Nanobody mutants against a hemerythrin domain-containing protein

Target, a hemerythrin domain-containing protein from Pseudomonadota: MELSYNDCGCSAEAAHKNEEATPSAPRELIPFILDRYHAVHRRELPELARLANKVETVHAEHARCPRGLAQFLADLEAELETHMTKEEQVLFPLLLANGGGCAPLAIRRMRLEHEDHHKALGELVRLTNDFSPPEGACGGWRRLYAGCAKLKADLEAHIALENEVLFPAFE

Starting nanobody and first reference, numbered sequentially: DVQLQESGGGLVQAGGSLRLSCAASGSILDFYIVGWWRQAPGKEREFVARIIDGRFTKLADSVKGRFTISIDSAENTLALQMNRLKPEDTAVYYCFAENAREYWGQGTQVTVSS

Predicted structure:
């Protein structure tokens, strides 16, 4: 499951930054991914986990209580943080310096982690009953499921941009 | 609930062109991913083209250089321009849109004769 990004000995510290040598797609796409997805995940996931914990506590005896959702979201947050840190500190600097080195190996490792994220999104759908709060659910419960639905859509688009648009030029 | 409706399919000779359109009942820009898939007889449904976040495009290798995908925000439609069509492009073409849920159109038949 866990791929060691550092096993290849790659480091972003000496990455060359030459605007004219860098493919224009990575120079536009990487900042977009960082702002639209990495920053958003970091902001939204902790709030979703907190809200899930509140909903599970307040509605612990409800038949439709999303038991395990808060722990799942906390685990996903930790996994995504590690994943995004690998991309930000090592992979993306390599791509901005026009690839090479360990970029193909690092990309393969990120693609494998993306498969795990897809599986996690399937569990999110199950835990929330396809993002369907029960009849009469309170506002917090409804906001939680709406936020989980947004997280799924965001993460799928995030993965699609990386897998389909960013990575292919460097493999 | 979101409805997707394709149009523009039909019969065309090899080398010809067709333009498919997909109308959405809601704003097409509210979907994070929109695109086209196709299914030939006896084959699995396969990816053709998509737009991510309204601006980043990806095309299948088999259609690169021949097909173009676009959004017309004024008409609220997703389009697939298909040029230099080949018999192997014969398939039912499906409009696809995704946010938290996946939405599919009913499909439109494209038949390319030699």
């Amino acid at each position: 499951m866990e791929l060691s990004y550092n096993d290849c000995g790659c480091s972003a510290e000496a990455a060359h930054k030459n605007e004219e040598a860098t493919p224009s797609a990575p120079r536009e796409l990487i900042p977009f991914i960082l702002d639209r997805y990495h920053a958003v995940h970091r902001r939204e996931l902790p709030e979703l986990a907190r809200l899930a914990n509140k909903v599970e506590t307040v509605h612990a005896e409800h038949a439709r209580c999303p038991r395990g959702l808060a722990q799942f979201l906390a685990d996903l947050e930790a996994e995504l943080e590690t994943h995004m840190t690998k991309e930000e500190q090592v992979l993306f600097p390599l791509l901005l310096a026009n690839g090479g080195g360990c970029a193909p190996l690092a990309i393969r490792r990120m693609r494998l982690e993306h498969e795990d994220h897809h599986k996690a999104l399937g569990e999110l759908v199950r835990l929330t009953n396809d993002f369907s709060p029960p009849e009469g659910a309170c506002g917090g419960w409804r906001r939680l499921y709406a936020g989980c639905a947004k997280l799924k859509a965001d993460l799928e688009a995030h993965i699609a941009l990386e897998n389909e648009v960013l990575f292919p030029a460097f493999e | 609930d979101v409805q997707l409706q394709e149009s523009g399919g039909g019969l065309v000779q090899a080398g010809g062109s067709l333009r498919l359109s997909c109308a959405a009942s809601g704003s097409i820009l509210d979907f994070y991913i929109v695109g086209w898939w196709r299914q030939a007889p006896g084959k699995e449904r396969e990816f053709v083209a998509r737009i991510i976040d309204g601006r980043f495009t990806k095309l299948a290798d088999s259609v690169k250089g021949r097909f173009t995908i676009s959004i017309d925000s004024a008409e609220n439609t997703l389009a697939l321009q298909m040029n230099r069509l080949k018999p192997e492009d014969t398939a039912v073409y499906y409009c696809f849109a995704e946010n938290a849920r996946e939405y599919w159109g009913q499909g439109t038949q494209v038949t390319v004769s030699s």

All structures and binding outcomes below were predicted computationally, and none was measured.

1. The complex with a binder bearing phenylalanine in place of Tyr32 and leucine in place of Ala100 was predicted to be looser than with the reference. Neither this mutant nor the starting nanobody could be placed reliably on the target, so no contacts explained the effect of these CDR1 and CDR3 mutations. Both were discarded.

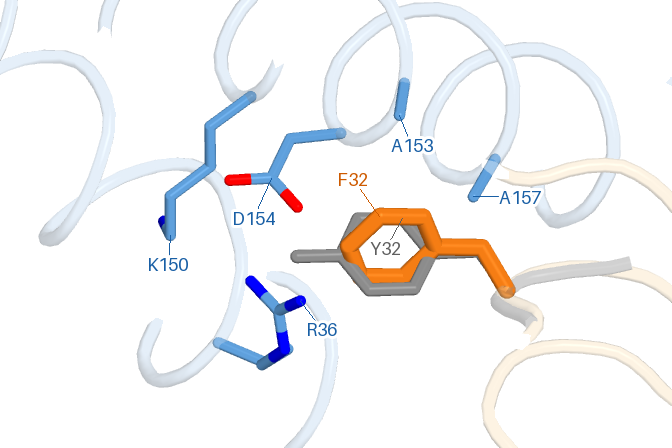
Phenylalanine (orange) in place of binder Tyr32 (gray), with target Arg36, Lys150, Ala153, Asp154 and Ala157 in blue. Throughout, dashed lines are the polar contacts of just the one model drawn; a bond that most other predictions lack is treated as absent in the text.

2. With asparagine in place of Phe56 in CDR2 and valine in place of Asn99 in CDR3, the modelled complex seemed more loosely bound. The binder's position was still uncertain, and the two mutations could not be judged separately. The starting nanobody remained the reference.

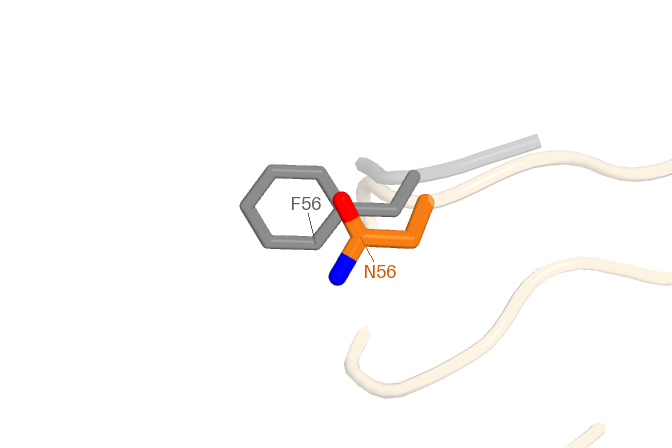
Asparagine in place of binder Phe56, with the old binder laid onto the new pose and no target residue near enough to draw.

3. Tried tryptophan in place of Phe56 and lysine in place of Glu98; predicted binding rose sharply. A defined interface appeared, with Trp56 in CDR2 lying against target Glu28, Leu29, Phe32 and Leu161, and Lys98 in CDR3 forming a salt bridge with target Glu156. A broad aromatic ring suited that largely hydrophobic helical patch, and the charge reversal plausibly turned repulsion into attraction. This mutant alone could not divide the credit. It became the reference.

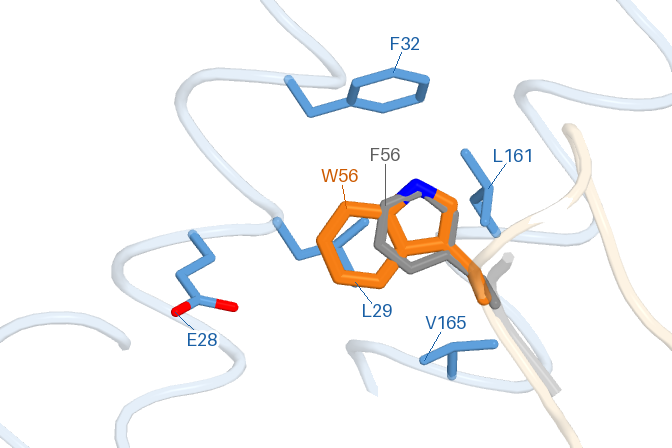
Tryptophan in place of binder Phe56, with target Glu28, Leu29, Phe32, Leu161 and Val165.

4. The binder bearing phenylalanine in place of Trp56 was predicted to form a looser complex than the reference. The smaller ring reached the same target residues, so tryptophan's advantage probably lay in covering them more fully. This mutant differed from the start only by Lys98 yet had a defined position, suggesting that the lysine helped to seat the binder. Trp56 was kept.

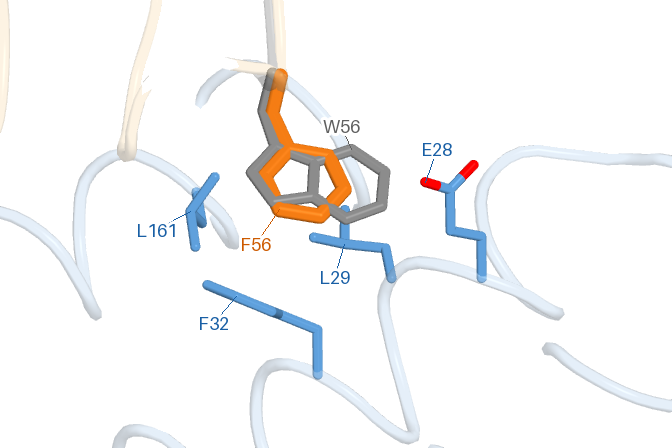
Phenylalanine in place of binder Trp56, with target Glu28, Leu29, Phe32 and Leu161.

5. With arginine in place of Lys98, the modelled complex seemed about as tightly bound as before. Arginine preserved the salt bridge to target Glu156 and added packing against it, without evident benefit. Positive charge appeared to matter more here than the shape of the group carrying it. The reference kept Lys98.

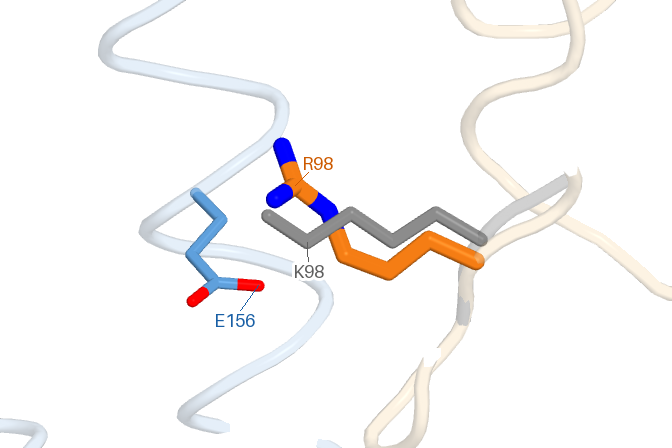
Arginine in place of binder Lys98, with target Glu156.

6. Tried isoleucine in place of Arg55; computed binding dropped. Both side chains only grazed target Phe32 from this CDR2 position, so the direct contacts did not explain the result. Elsewhere, binder Lys58 stopped packing against target Glu164, which may have reflected a small shift of the loop. Arg55 stayed.

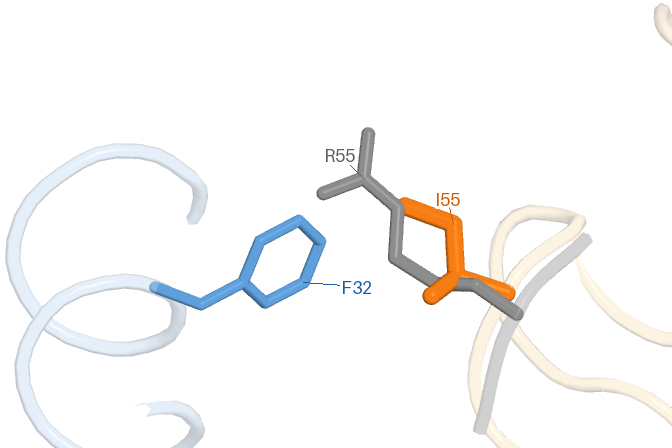
Isoleucine in place of binder Arg55, with target Phe32.

7. The complex with a binder bearing methionine in place of Trp56 was predicted to be far looser. Tryptophan had covered target Glu28, Leu29, Phe32 and Leu161, whereas the mutant had no dependable placement. Since phenylalanine had held the binder on this patch, a flat, rigid ring seemed to offer something that a flexible hydrophobic chain could not. The reference was unchanged.

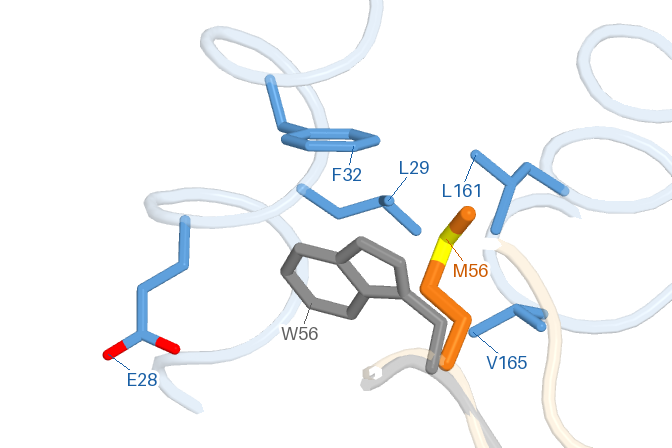
Methionine in place of binder Trp56, laid onto the earlier design's pose, with target Glu28, Leu29, Phe32, Leu161 and Val165.

8. With phenylalanine in place of Tyr32 and leucine in place of Lys58, the modelled complex seemed much more loosely bound. In the reference, binder Tyr32 touched target Ala153 and hydrogen-bonded to target Asp154, while Lys58 in CDR2 lay against target Glu164 and hydrogen-bonded to its backbone. Neither new side chain could make such a bond, and the binder's position became uncertain. Either mutation, or both, could have been responsible, and neither was kept.

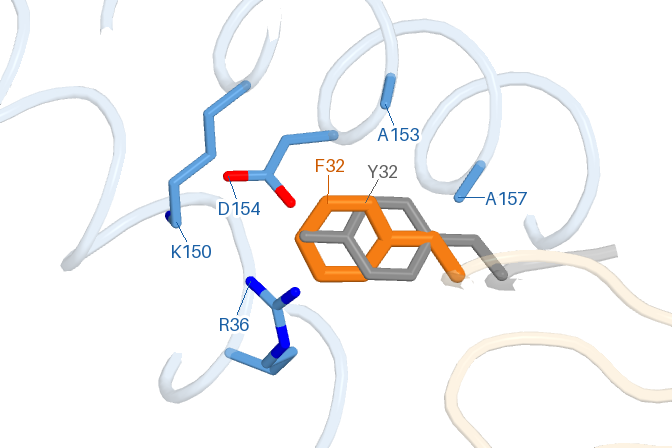
Phenylalanine in place of binder Tyr32, with target Arg36, Lys150, Ala153, Asp154 and Ala157.

9. Tried alanine in place of Tyr32; predicted binding rose. Alanine still touched target Ala153 but gave up the hydrogen bond to target Asp154, which was evidently dispensable. In CDR2, Asp53 gained a salt bridge to target Arg36 while losing its packing against target Tyr37, and binder Arg55 gained a salt bridge to target Glu28. Removing the bulky ring may have let the neighbouring loop settle differently. This mutant became the reference.

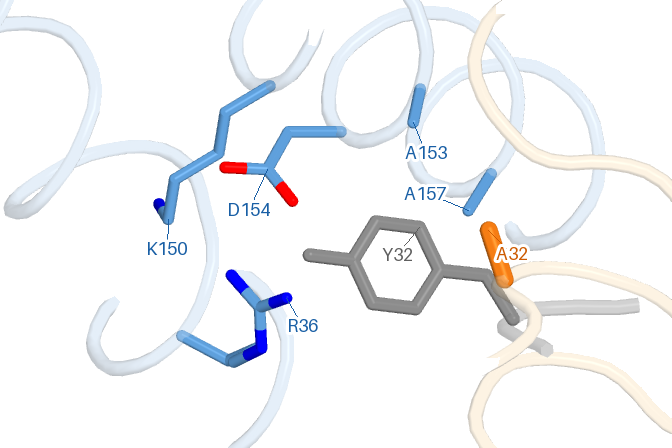
Alanine in place of binder Tyr32, with target Arg36, Lys150, Ala153, Asp154 and Ala157.

10. The binder bearing isoleucine in place of Asp53 was predicted to form a far looser complex. The aspartate had rested against target Phe32, paired with target Arg36 and hydrogen-bonded to target Tyr37. Isoleucine could supply neither polar interaction, which was probably why no reliable binding arrangement emerged. Asp53 was retained.

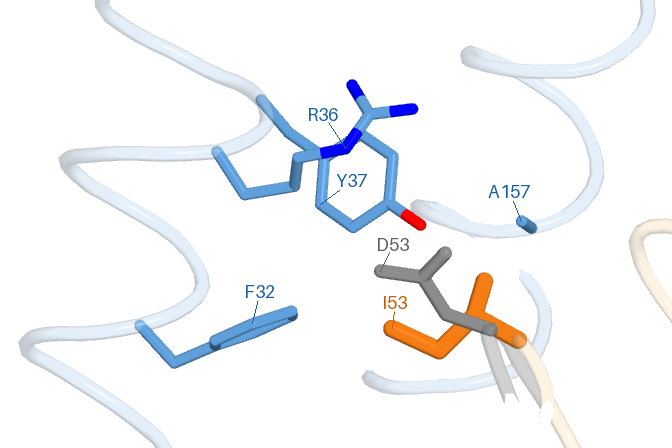
Isoleucine in place of binder Asp53, with target Phe32, Arg36, Tyr37 and Ala157.

11. With leucine in place of Ile33 and alanine in place of Arg101, the modelled complex seemed far more loosely bound. In CDR1, leucine met target Ala157 as isoleucine had. In CDR3, alanine lost the arginine's salt bridge to target Asp130 and made no consistent contact of its own. That loss was the more obvious explanation, although a cost from the altered branching at binder position 33 could not be excluded. Both mutations were dropped.

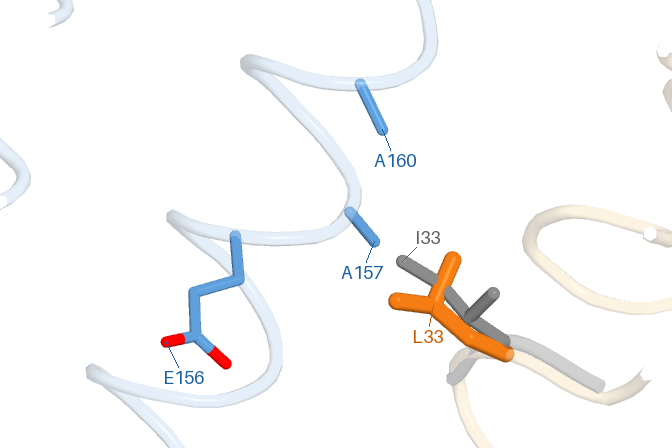
Leucine in place of binder Ile33, with target Glu156, Ala157 and Ala160.

12. Tried leucine in place of Ala100; computed binding fell steeply. The CDR3 alanine had fitted against target Phe131 and Ala149, with a backbone hydrogen bond to target Lys152. Leucine kept the packing but lost the bond. Binder Ala32 also left target Ala153, and binder Ile33 and Ile52 left target Ala157, although binder Asp53 regained packing against target Tyr37. The larger side chain seemed to prop the binder away from the helix. Ala100 stayed.

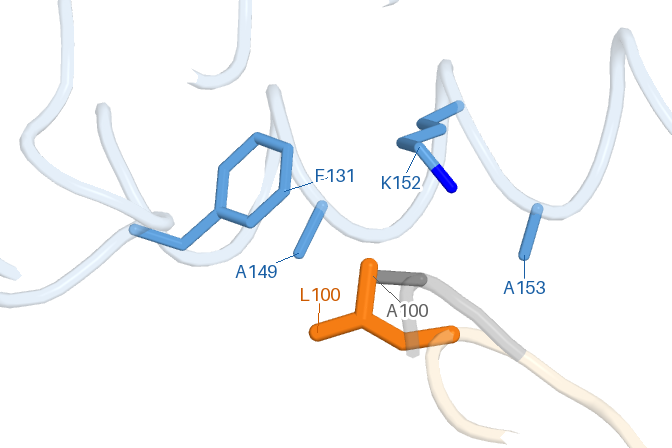
Leucine in place of binder Ala100, with target Phe131, Ala149, Lys152 and Ala153.

13. The complex with a binder bearing isoleucine in place of Ala100 was predicted to be far looser than with the reference. Of alanine's target partners, isoleucine retained Ala149 and lost Phe131 and Lys152. The changes elsewhere matched those seen with leucine, strengthening the inference that this site had room for only a small side chain. The mutation was discarded.

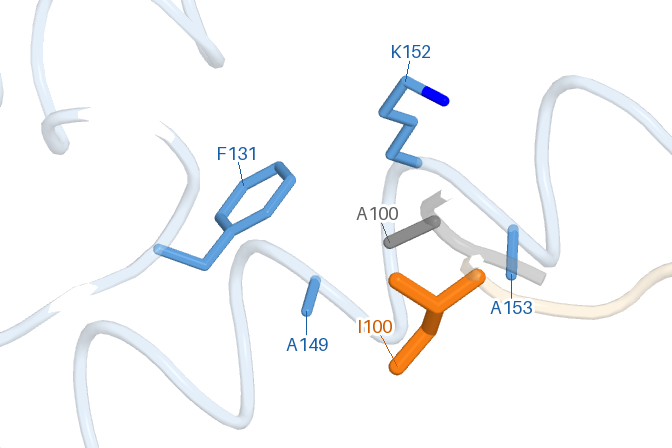
Isoleucine in place of binder Ala100, with target Phe131, Ala149, Lys152 and Ala153.

14. With histidine in place of Arg101, the modelled complex seemed much more tightly bound. The salt bridge to Asp130, in a target loop, gave way to a hydrogen bond and packing against the same residue. The compact ring may have fitted there more closely than the long, flexible arginine while still giving the carboxylate a polar partner. This mutant became the reference.

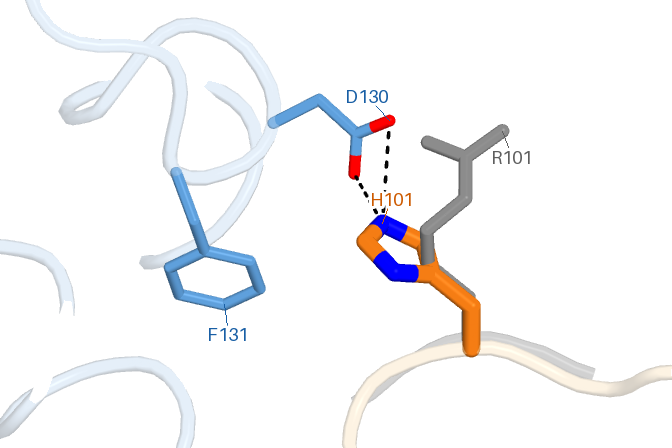
Histidine in place of binder Arg101, with target Asp130 and Phe131.

15. Tried aspartate in place of Ile52; predicted binding dropped sharply. The CDR2 isoleucine had covered target Ala157, Ala160 and Leu161, and the mutant could no longer be positioned with any certainty. Burying a carboxylate against that nonpolar helix face would probably have stripped away its water without supplying a partner. Ile52 was kept.

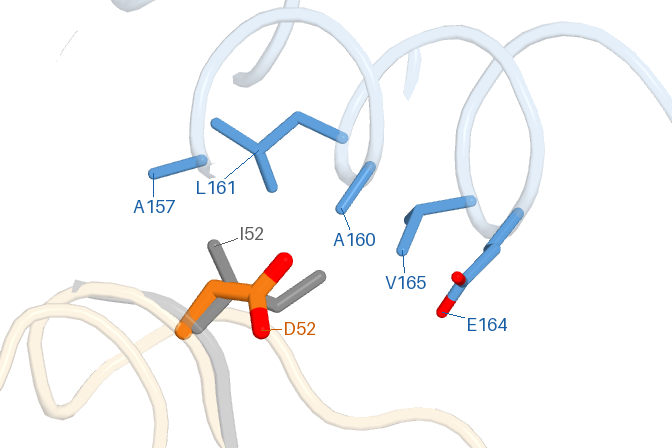
Aspartate in place of binder Ile52, laid onto the earlier design's pose, with target Ala157, Ala160, Leu161, Glu164 and Val165.

16. The binder bearing valine in place of Asp53 was predicted to form a much looser complex. Valine still touched target Phe32 but lost the salt bridge to target Arg36 and the hydrogen bond to target Tyr37. Binder Ala32, Ile33 and Lys98 also lost their packing against target Ala153, Ala157 and Glu156, respectively. As with isoleucine, a nonpolar side chain apparently could not stand in for the carboxylate. The reference was unchanged.

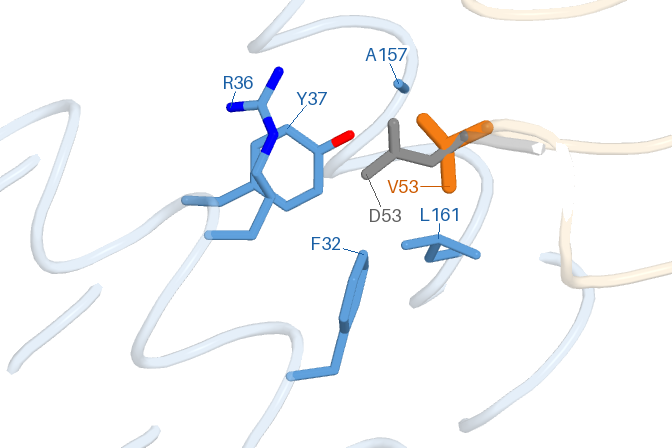
Valine in place of binder Asp53, with target Phe32, Arg36, Tyr37, Ala157 and Leu161.

The best design overall was mutant 14, which differed from the start by Ala32, Trp56, Lys98 and His101. It had a confidently modelled interface and was predicted to bind far better than the starting nanobody.

Final sequence: DVQLQESGGGLVQAGGSLRLSCAASGSILDFAIVGWWRQAPGKEREFVARIIDGRWTKLADSVKGRFTISIDSAENTLALQMNRLKPEDTAVYYCFAKNAHEYWGQGTQVTVSS

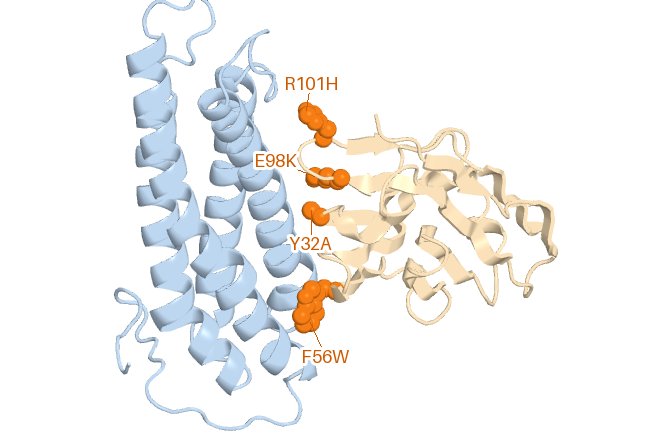
The whole final complex, with the target in pale blue, the binder in pale orange and the side chains that differ from the start as orange spheres.

The predictions favored a binder that covered the target's nonpolar helical surface and met the surrounding charges with suitable partners. At binder position 56 they favored a large aromatic ring over target Leu29, Phe32 and Leu161, with tryptophan ahead of phenylalanine and far ahead of methionine. Hydrophobic Ile52 of the binder extended that cover across target Ala157, Ala160 and Leu161, joined at Ala157 by binder Ile33.

Around this core, the favored binder residues were aspartate at 53 for target Arg36 and Tyr37, lysine or arginine at 98 for target Glu156, and histidine at 101 for target Asp130. Arginine was preferred to isoleucine at binder position 55, although its salt bridge to target Glu28 was absent from the final model. Binder Arg50 and Lys58 both engaged target Glu164, but neither was tested alone.

Small side chains were favored at binder positions 32 and 100, where alanine faced target Ala153 and the target's Phe131 and Ala149, respectively. The predictions argued against bulk at those two sites, a negative charge at 52, a nonpolar residue at 53 and loss of the aromatic ring at 56.